Designing a nanobody against a Marinobacterium CopC domain-containing protein

A loop methionine, the first of three in a row, is the most distinctive residue at this site on the target, a CopC domain-containing protein from Marinobacterium. The binder is a nanobody of 119 residues. All structures and binding outcomes here are computed, and none has been checked by experiment.

Target sequence: MKTLKSIIAAGLIALSAPAIAHTDMMESHPMDGAMMMEPVKNVEMTFGMDVRLVNVRVIDSSNKPVSIGFSPMTEPAKNFSVPMPMLKPDTYKVDWTAMGEDGHKMTGSFQFMQH

Starting nanobody: QVQLVESGGGLVQAGGSLRLSCTASGRTVSIKTAAWFRQAPGKEREFLATVNWNSGSTYYMDSVKGRFTISRDKGKNTVYLQMDSLKPEDTAVYYCTAFLYGPNSRFYWGQGTQVTVSS

Predicted structure:
């Protein structure tokens, strides 16, 4: 049972911070449910194990995709930083897909508000 | 199903105070973050303050820092905005928002409560 897991000039709080489908094995910045008042320049993801991050999609509150320069890395890592374009004030959902070294596929998502 | 309901708005003289409340209701929900925004006629919605639910950490925009206080009561699923030293410029519809975990985790918004500050 149960759920639960970041820089701001102009005095915003990067409040930290739990989801579904293996998200407990991943921490993000922005955290799931974060309200960001400074421009989010990168989305950072940290996994509990080495993975290959094979896909990342970002969509806005109108379900319109945000163009990002994501390219899958071939080498496993625990930490990933995905550059963002300038995000207008909106709510964004990040959908990710990762592959464990054993070939096990993992998916998840997190959301944040950019203001 | 899940709702945020604001209350506590009204008419107040300049220099006065109001306390806004925003309660999350519905089936079992858990609040992660909560915030207050406002929107004056003809203006864009303005962020005011936010609180992290678990830690209680807060942040304020400069325009309200020192005059407004955000707080929460975890047992009541309620976030508050204490507004002191009100000015006519504070006249707006005030909205709460919160990220709620539940069957449909996302940001929810209240319907708004009017605050009018007379000079």
């Amino acid at each position: 049972m149960k759920t639960l897991k970041s820089i701001i000039a102009a005095g915003l709080i990067a409040l930290s911070a739990p989801a579904i489908a293996h998200t407990d094995m991943m921490e993000s910045h922005p955290m799931d449910g974060a309200m960001m008042m400074e421009p989010v320049k990168n989305v950072e993801m940290t996994f509990g194990m080495d993975v290959r991050l094979v896909n990342v999609r970002v969509i806005d509150s109108s379900n319109k995709p945000v163009s990002i320069g994501f390219s899958p890395m071939t080498e496993p890592a625990k930490n990933f930083s995905v550059p963002m374009p300038m995000l207008k004030p909106d709510t964004y959902k990040v959908d990710w897909t990762a592959m464990g070294e054993d070939g096990h596929k993992m998916t998840g998502s997190f959301q944040f508000m950019q203001h | 199903q899940v709702q945020l309901v604001e209350s506590g708005g009204g008419l107040v003289q300049a220099g006065g105070s109001l306390r806004l409340s925003c309660t999350a209701s519905g089936r079992t929900v858990s609040i992660k973050t909560a915030a207050w925004f406002r929107q004056a006629p003809g203006k864009e919605r303005e962020f005011l303050a936010t609180v992290n639910w678990n830690s209680g950490s807060t942040y304020y925009m400069d325009s309200v820092k020192g005059r407004f206080t955000i707080s929460r009561d975890k047992g009541k699923n309620t976030v508050y905005l204490q507004m002191d030293s009100l000015k006519p410029e504070d006249t707006a519809v005030y909205y709460c928002t919160a990220f709620l975990y539940g069957p449909n985790s996302r940001f929810y918004w209240g319907q708004g409560t009017q605050v009018t500050v007379s000079s």

Numbering runs sequentially along each chain and follows no antibody scheme. The methionine is target M35, in a loop spanning M31 to M37. The site also takes in the target's strand residues T91, Q111, F112 and M113, and its terminal H115. Each design makes one or more swaps in the template, meaning the best design so far, which at first is the starting nanobody. Swaps always refer to binder residues.

1. Is K32W/F99N predicted to harm or help the complex? It is very harmful. In the template, K32 in CDR1 rests against target D32 and hydrogen-bonds to its backbone, while F99 in CDR3 covers target D32, G33 and Q111. The variant cannot be placed reliably on the target. Losing either the lysine's bond or the phenyl ring could be responsible, and this design does not separate them.

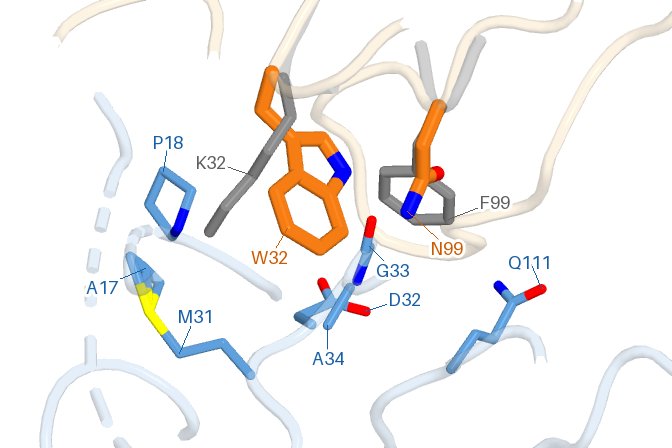
K32W/F99N overlaid on the template's pose, with old side chains in gray, new ones in orange and target residues, including D32, G33 and Q111, in blue. Each close-up shows one of several predicted models, with close polar atoms joined by dashes; the text follows the consensus of the predictions, so the two can differ.

2. In which direction does predicted binding move with N52Y/R106T? Upward: it improves. In CDR2, N52 has no steady partner, whereas Y52 lies against target M31 and A34 and hydrogen-bonds to the backbone of target M35. In CDR3, R106 only grazes target Q111, whereas the shorter T106 hydrogen-bonds to it. Elsewhere, binder T33 gains contact with target M35 as binder T97 loses it, and binder W109 leaves target M113. Either swap may contribute, and both enter the template.

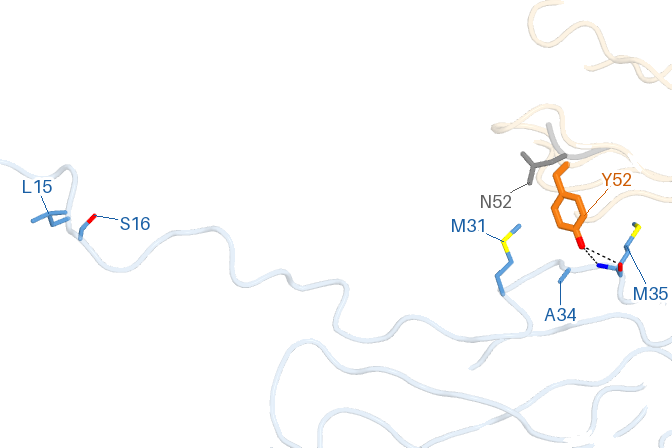
N52Y beside target M31, A34 and M35.

3. Would you expect A98L to push the modelled affinity up or down? Down, by a long way. A98 in CDR3 only brushes target M35, and with leucine no dependable complex emerges. The small methyl group probably occupies a space too tight for a branched side chain.

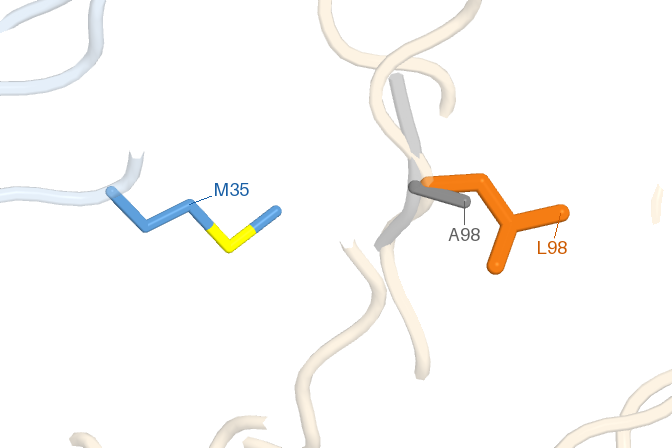
A98L overlaid on the template's pose, with target M35.

4. What, in short, is the computed consequence of A35R? Greatly reduced binding. Binder A35 in CDR1 sits against target M35, and the arginine variant finds no convincing way to dock. A long, charged side chain is likely a poor replacement for a small nonpolar surface on which a methionine can rest.

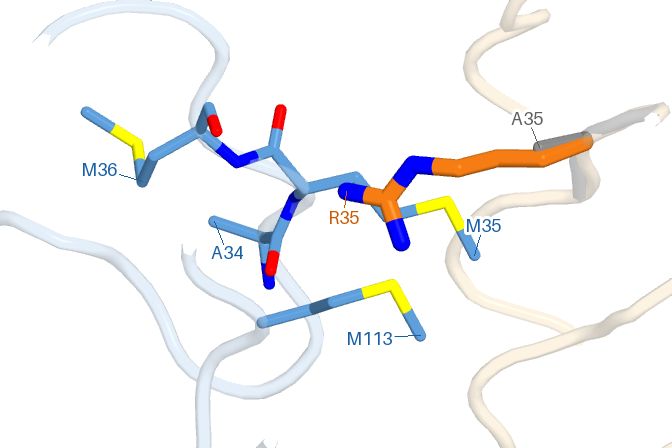
A35R overlaid on the template's pose, near target A34, M35, M36 and M113.

5. Does F99K help or harm the modelled complex? It harms it severely. The template's F99 lies across target D32, G33 and Q111, but with lysine the binding arrangement becomes uncertain. Although lysine could in principle pair with the aspartate, a flat ring seems to matter more, perhaps because glycine leaves the target's backbone open to close packing.

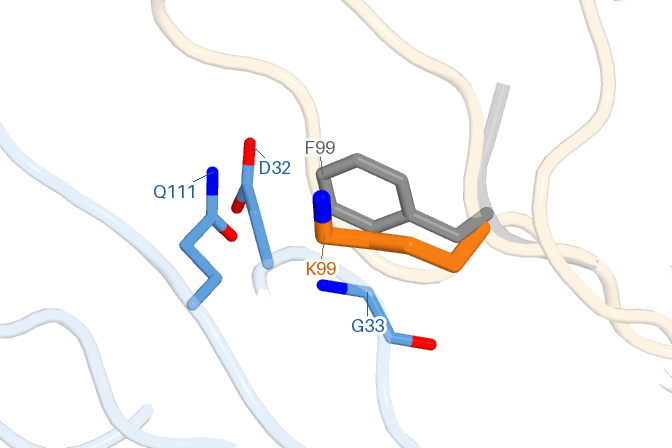
F99K overlaid on the template's pose, with target D32, G33 and Q111.

6. Which way does computed binding go for F99D/Y101F? Steeply downward, with no trustworthy placement. Binder Y101 has no steady target contact in this template, while F99 covers target D32, G33 and Q111. Removing that ring and putting a negative charge near target D32 is the likelier cause, though neither swap is tested alone.

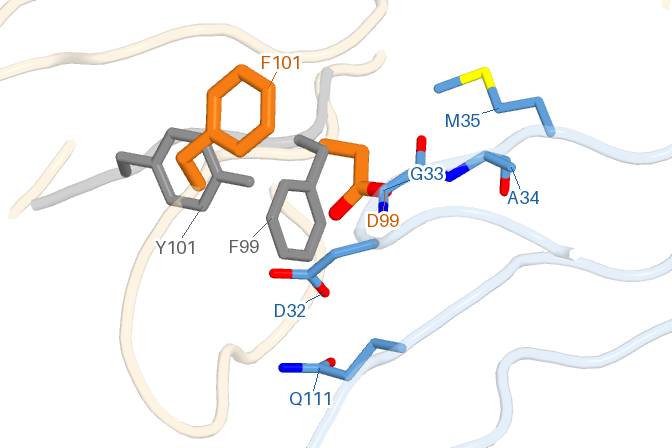
F99D/Y101F overlaid on the template's pose, near target D32, G33 and Q111.

7. In your view, does F99L/S105I raise or lower the predicted affinity? It lowers it sharply, and the docking is unresolved. Leucine keeps position 99 nonpolar but lacks the flat face that meets target D32, G33 and Q111. Binder S105 in CDR3 bonds to target Q111 through its own backbone, which a bulky isoleucine might displace. Either swap could account for the loss.

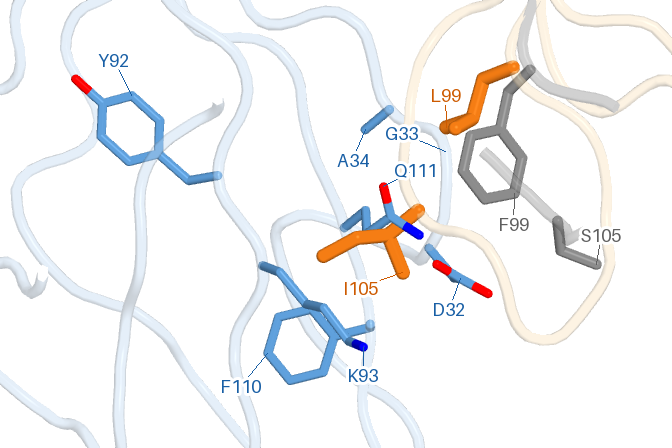
F99L/S105I overlaid on the template's pose, near target D32, G33, F110 and Q111.

8. How would you sum up the predicted effect of S105E/T106I? Much reduced binding. Both template residues hydrogen-bond to target Q111, and the variant has no reliable bound position. Isoleucine lacks threonine's hydroxyl, and glutamate adds length and charge beside the target strand, so either may upset this polar pairing.

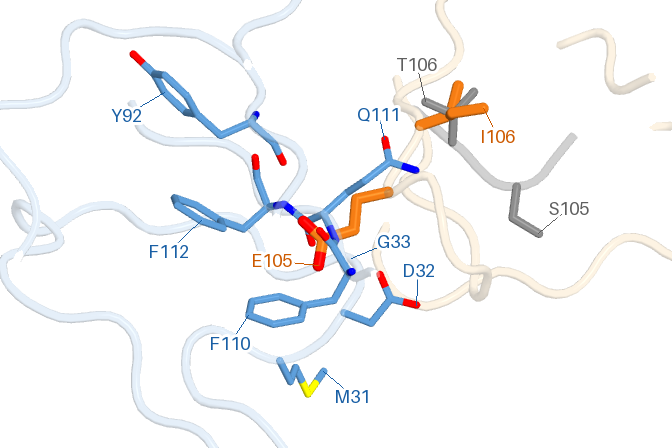
S105E/T106I overlaid on the template's pose, near target F110, Q111 and F112.

9. Is Y52W/F99G harmful or helpful to the computed complex? Strongly harmful, leaving no credible fit. Tryptophan alters the ring that meets target M31, A34 and the M35 backbone, and glycine removes the ring over target D32, G33 and Q111. With both patches changed together, their shares of the loss are unknown.

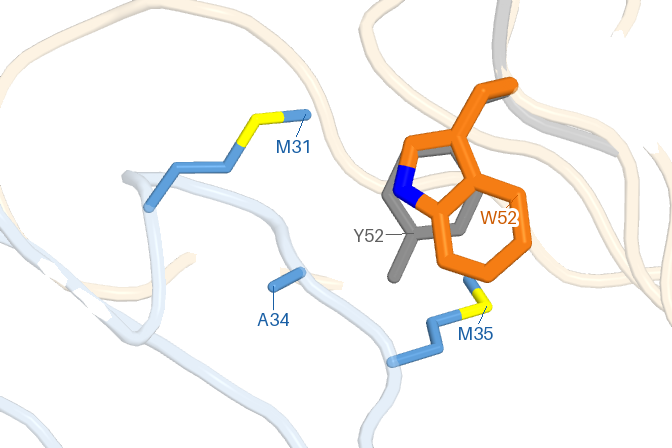
Y52W overlaid on the template's pose, with target M31, A34 and M35.

10. For A98M, what is the direction of any change in predicted binding? Downward: it deteriorates. The alanine's faint contact with target M35 gives way to a methionine with no steady partner. The nanobody shifts, and its T33 loses contact with target M35. Crowding would explain both swaps at 98, with flexible methionine less disruptive than branched leucine.

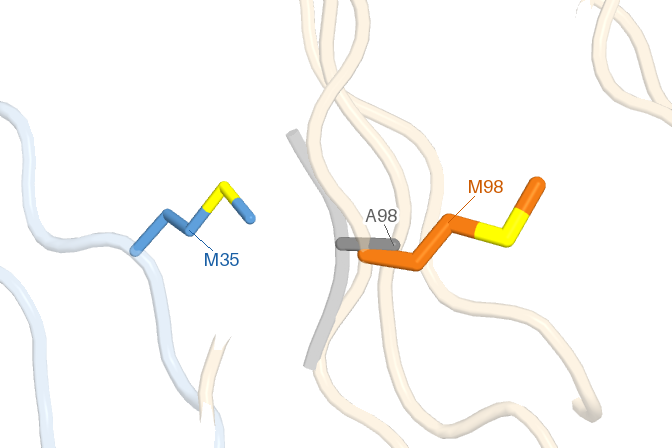
A98M shown with target M35.

11. Do you think Y52F sends the computed affinity up or down? Far down. Y52 leans on target M31 and A34 and bonds to the backbone of target M35, whereas the phenylalanine variant cannot be docked with confidence. Only the hydroxyl is removed, which suggests that its hydrogen bond is what makes a ring useful here.

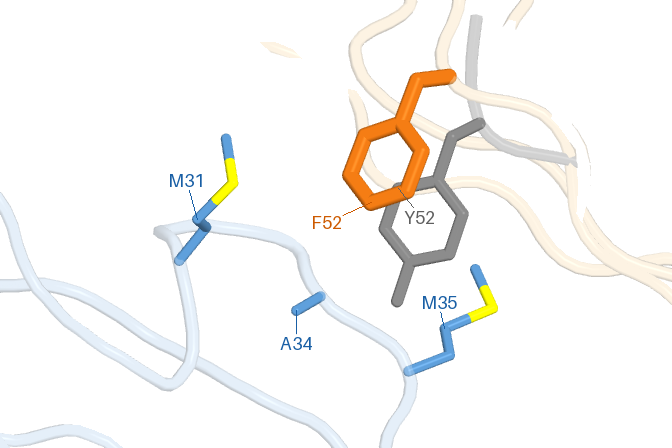
Y52F beside target M31, A34 and M35.

12. Briefly, what is K32Y predicted to do to binding? Enhance it. K32 touches target M31 and D32 and bonds to the D32 backbone. Y32 gives up that bond but spreads across target M31, D32 and G33, so a broad ring may suit this stretch of loop better. Binder W109 also regains target M113, while binder Y52 loses target M31. K32Y joins N52Y/R106T in the template.

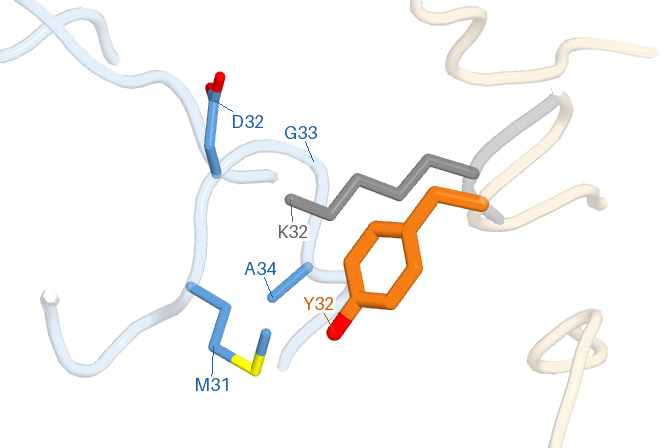
K32Y beside target M31, D32, G33 and A34.

13. Is W53F expected to harm or help the complex? It helps. Neither tryptophan nor phenylalanine at this CDR2 position makes steady contact with the target. Elsewhere, binder Y32 loses its packing against target D32, and binder W109 against target M113, so the contacts do not explain the gain. The template becomes K32Y/N52Y/W53F/R106T.

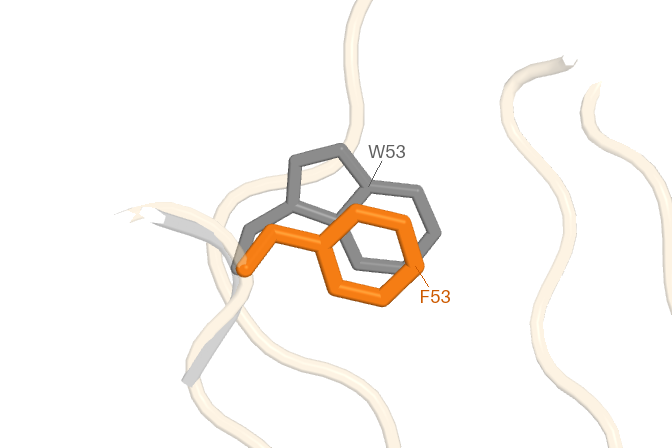
W53F with the old binder overlaid on the new pose and no target residue near enough to draw.

14. With this template, which way does Y52F move modelled binding? Sharply downward. Y52 here touches target A34 and still bonds to the backbone of target M35, and removing its hydroxyl again leaves no dependable complex. The starting nanobody docks with N52 and no such bond, so the lesson seems to be that a ring at this position needs its polar anchor.

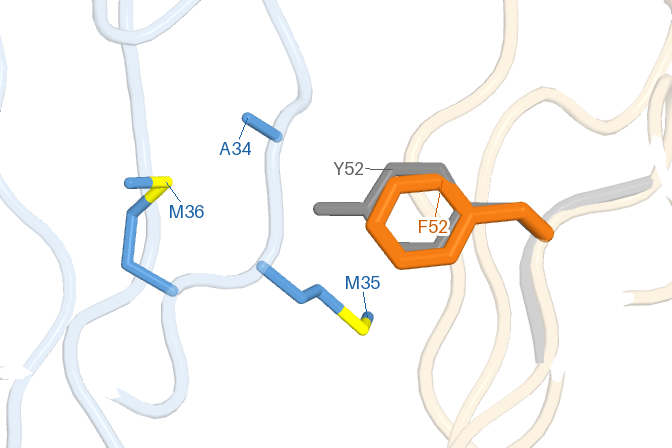
Y52F overlaid on the template's pose, with target A34, M35 and M36.

15. Would you say Y32H pushes the predicted affinity up or down? Down, and heavily. Both tyrosine and histidine lie against target G33, so the contacts alone do not account for the drop. The smaller, more polar histidine ring may simply cover the loop less well.

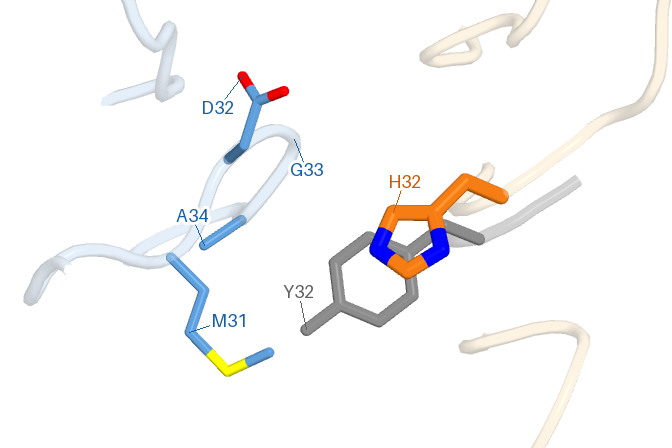
Y32H beside target M31, D32, G33 and A34.

16. What is the overall computed consequence of Y32W/T33L? Greatly reduced binding. In the template, Y32 rests on target G33, while T33 bonds to that glycine's backbone and touches target M35. The new side chains only skim the target, and the nanobody moves. Its A35 trades target M35 for M113, its F37 trades target H115 for P89, and its F47 leaves target M37. A new salt bridge from binder E44 to target K88 does not compensate. Losing the threonine's bond may release the loop, but the tryptophan could also be responsible.

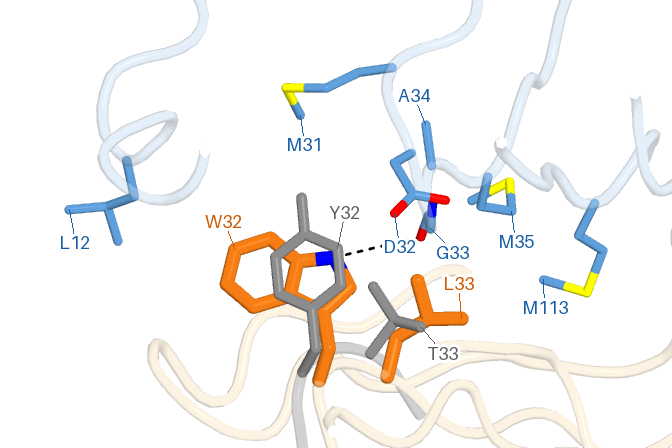
Y32W/T33L with target residues including L12, G33, M35 and M113.

17. Does F99E harm or help the predicted complex? It does great harm, and no reliable placement remains. Glutamate removes the ring covering target D32, G33 and Q111 and may repel the aspartate. Since positively charged lysine also fares badly here, loss of the ring is the more economical explanation.

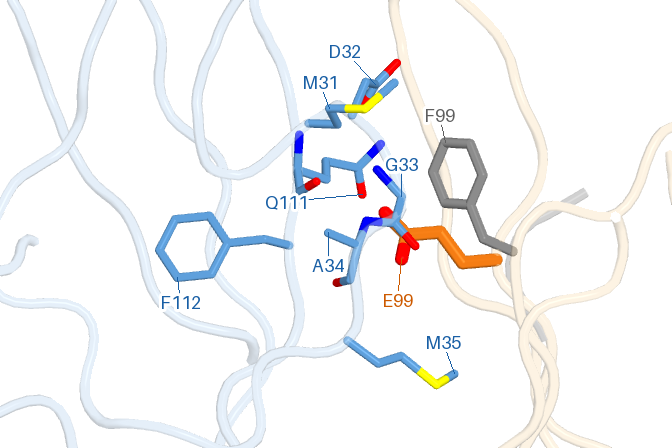
F99E overlaid on the template's pose, near target D32, G33 and Q111.

18. In what direction, if any, does A34L shift computed binding? Far downward. Binder A34 in CDR1 scarcely reaches target M35, yet the leucine variant has no well-defined docking. As at position 98, extra bulk may disturb the nanobody's own packing, here between its contact residues T33 and A35.

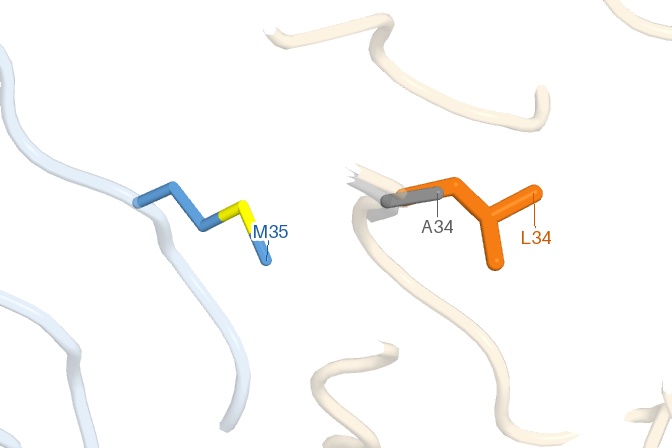
A34L overlaid on the template's pose, with target M35.

19. Would you judge that F99Y raises or lowers the modelled affinity? Neither, it seems. Y99 keeps the contacts with target D32, G33 and Q111 and adds a hydrogen bond to D32, which binder Y32 also touches again. The retained ring probably explains the tolerance, while the new bond may only repay the cost of taking polar groups out of water. The template keeps F99.

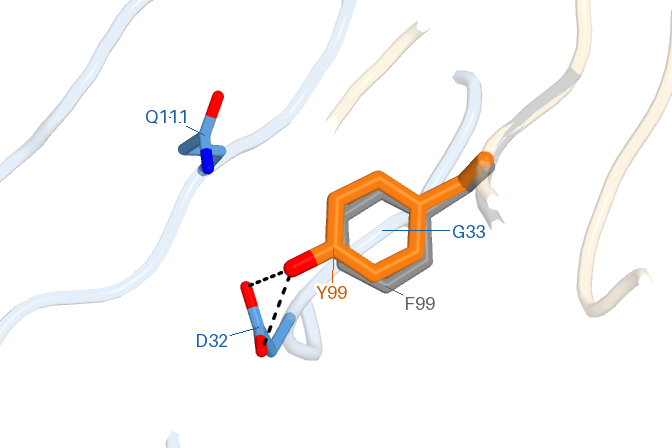
F99Y beside target D32, G33 and Q111.

The best design overall is design 13, which carries K32Y/N52Y/W53F/R106T. Its predicted binding is far better than that of the starting nanobody, although confidence in its modelled interface is only moderate.

Final sequence: QVQLVESGGGLVQAGGSLRLSCTASGRTVSIYTAAWFRQAPGKEREFLATVYFNSGSTYYMDSVKGRFTISRDKGKNTVYLQMDSLKPEDTAVYYCTAFLYGPNSTFYWGQGTQVTVSS

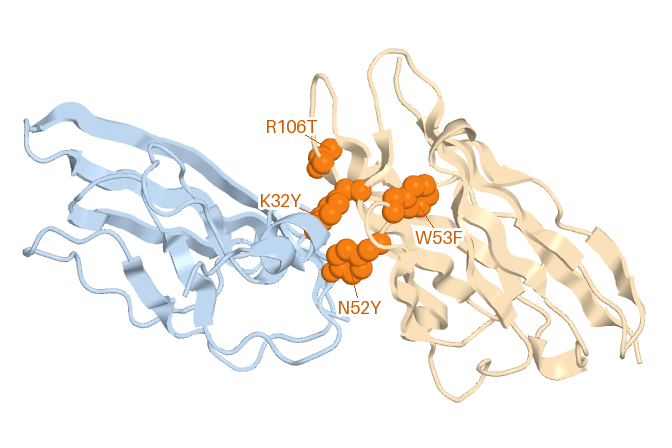
The whole final complex, with the target in pale blue, the binder in pale orange and the side chains that differ from the start as orange spheres.

The predictions favor a binder that covers the target's M31 to M37 loop with rings and hydrogen-bonds to its backbone. That means phenylalanine or tyrosine at binder position 99 and tyrosine at 32, both over target G33, along with tyrosine at 52 to reach the backbone of target M35. Binder T33 bonds to the backbone of target G33 and joins the small binder A35 in cradling target M35. Phenylalanine is preferred to tryptophan at binder position 53, for no reason visible in the contacts.

Around this core, the favored design offers mostly aromatic and threonine side chains to the other methionines. Binder F47, T50 and Y59 meet target M37, and binder F37, T97 and F107 meet target M113, with F107 spanning loop and strands. The small polar binder residues S105 and T106 hydrogen-bond to target Q111.

The predictions disfavor charge in place of the binder's ring at 99, arginine at 35, histidine at 32, loss of the hydroxyl at 52, and bulky replacements for the alanines at 34 and 98. The paired swaps Y32W/T33L and S105E/T106I are also best avoided, though the part played by each single swap remains open.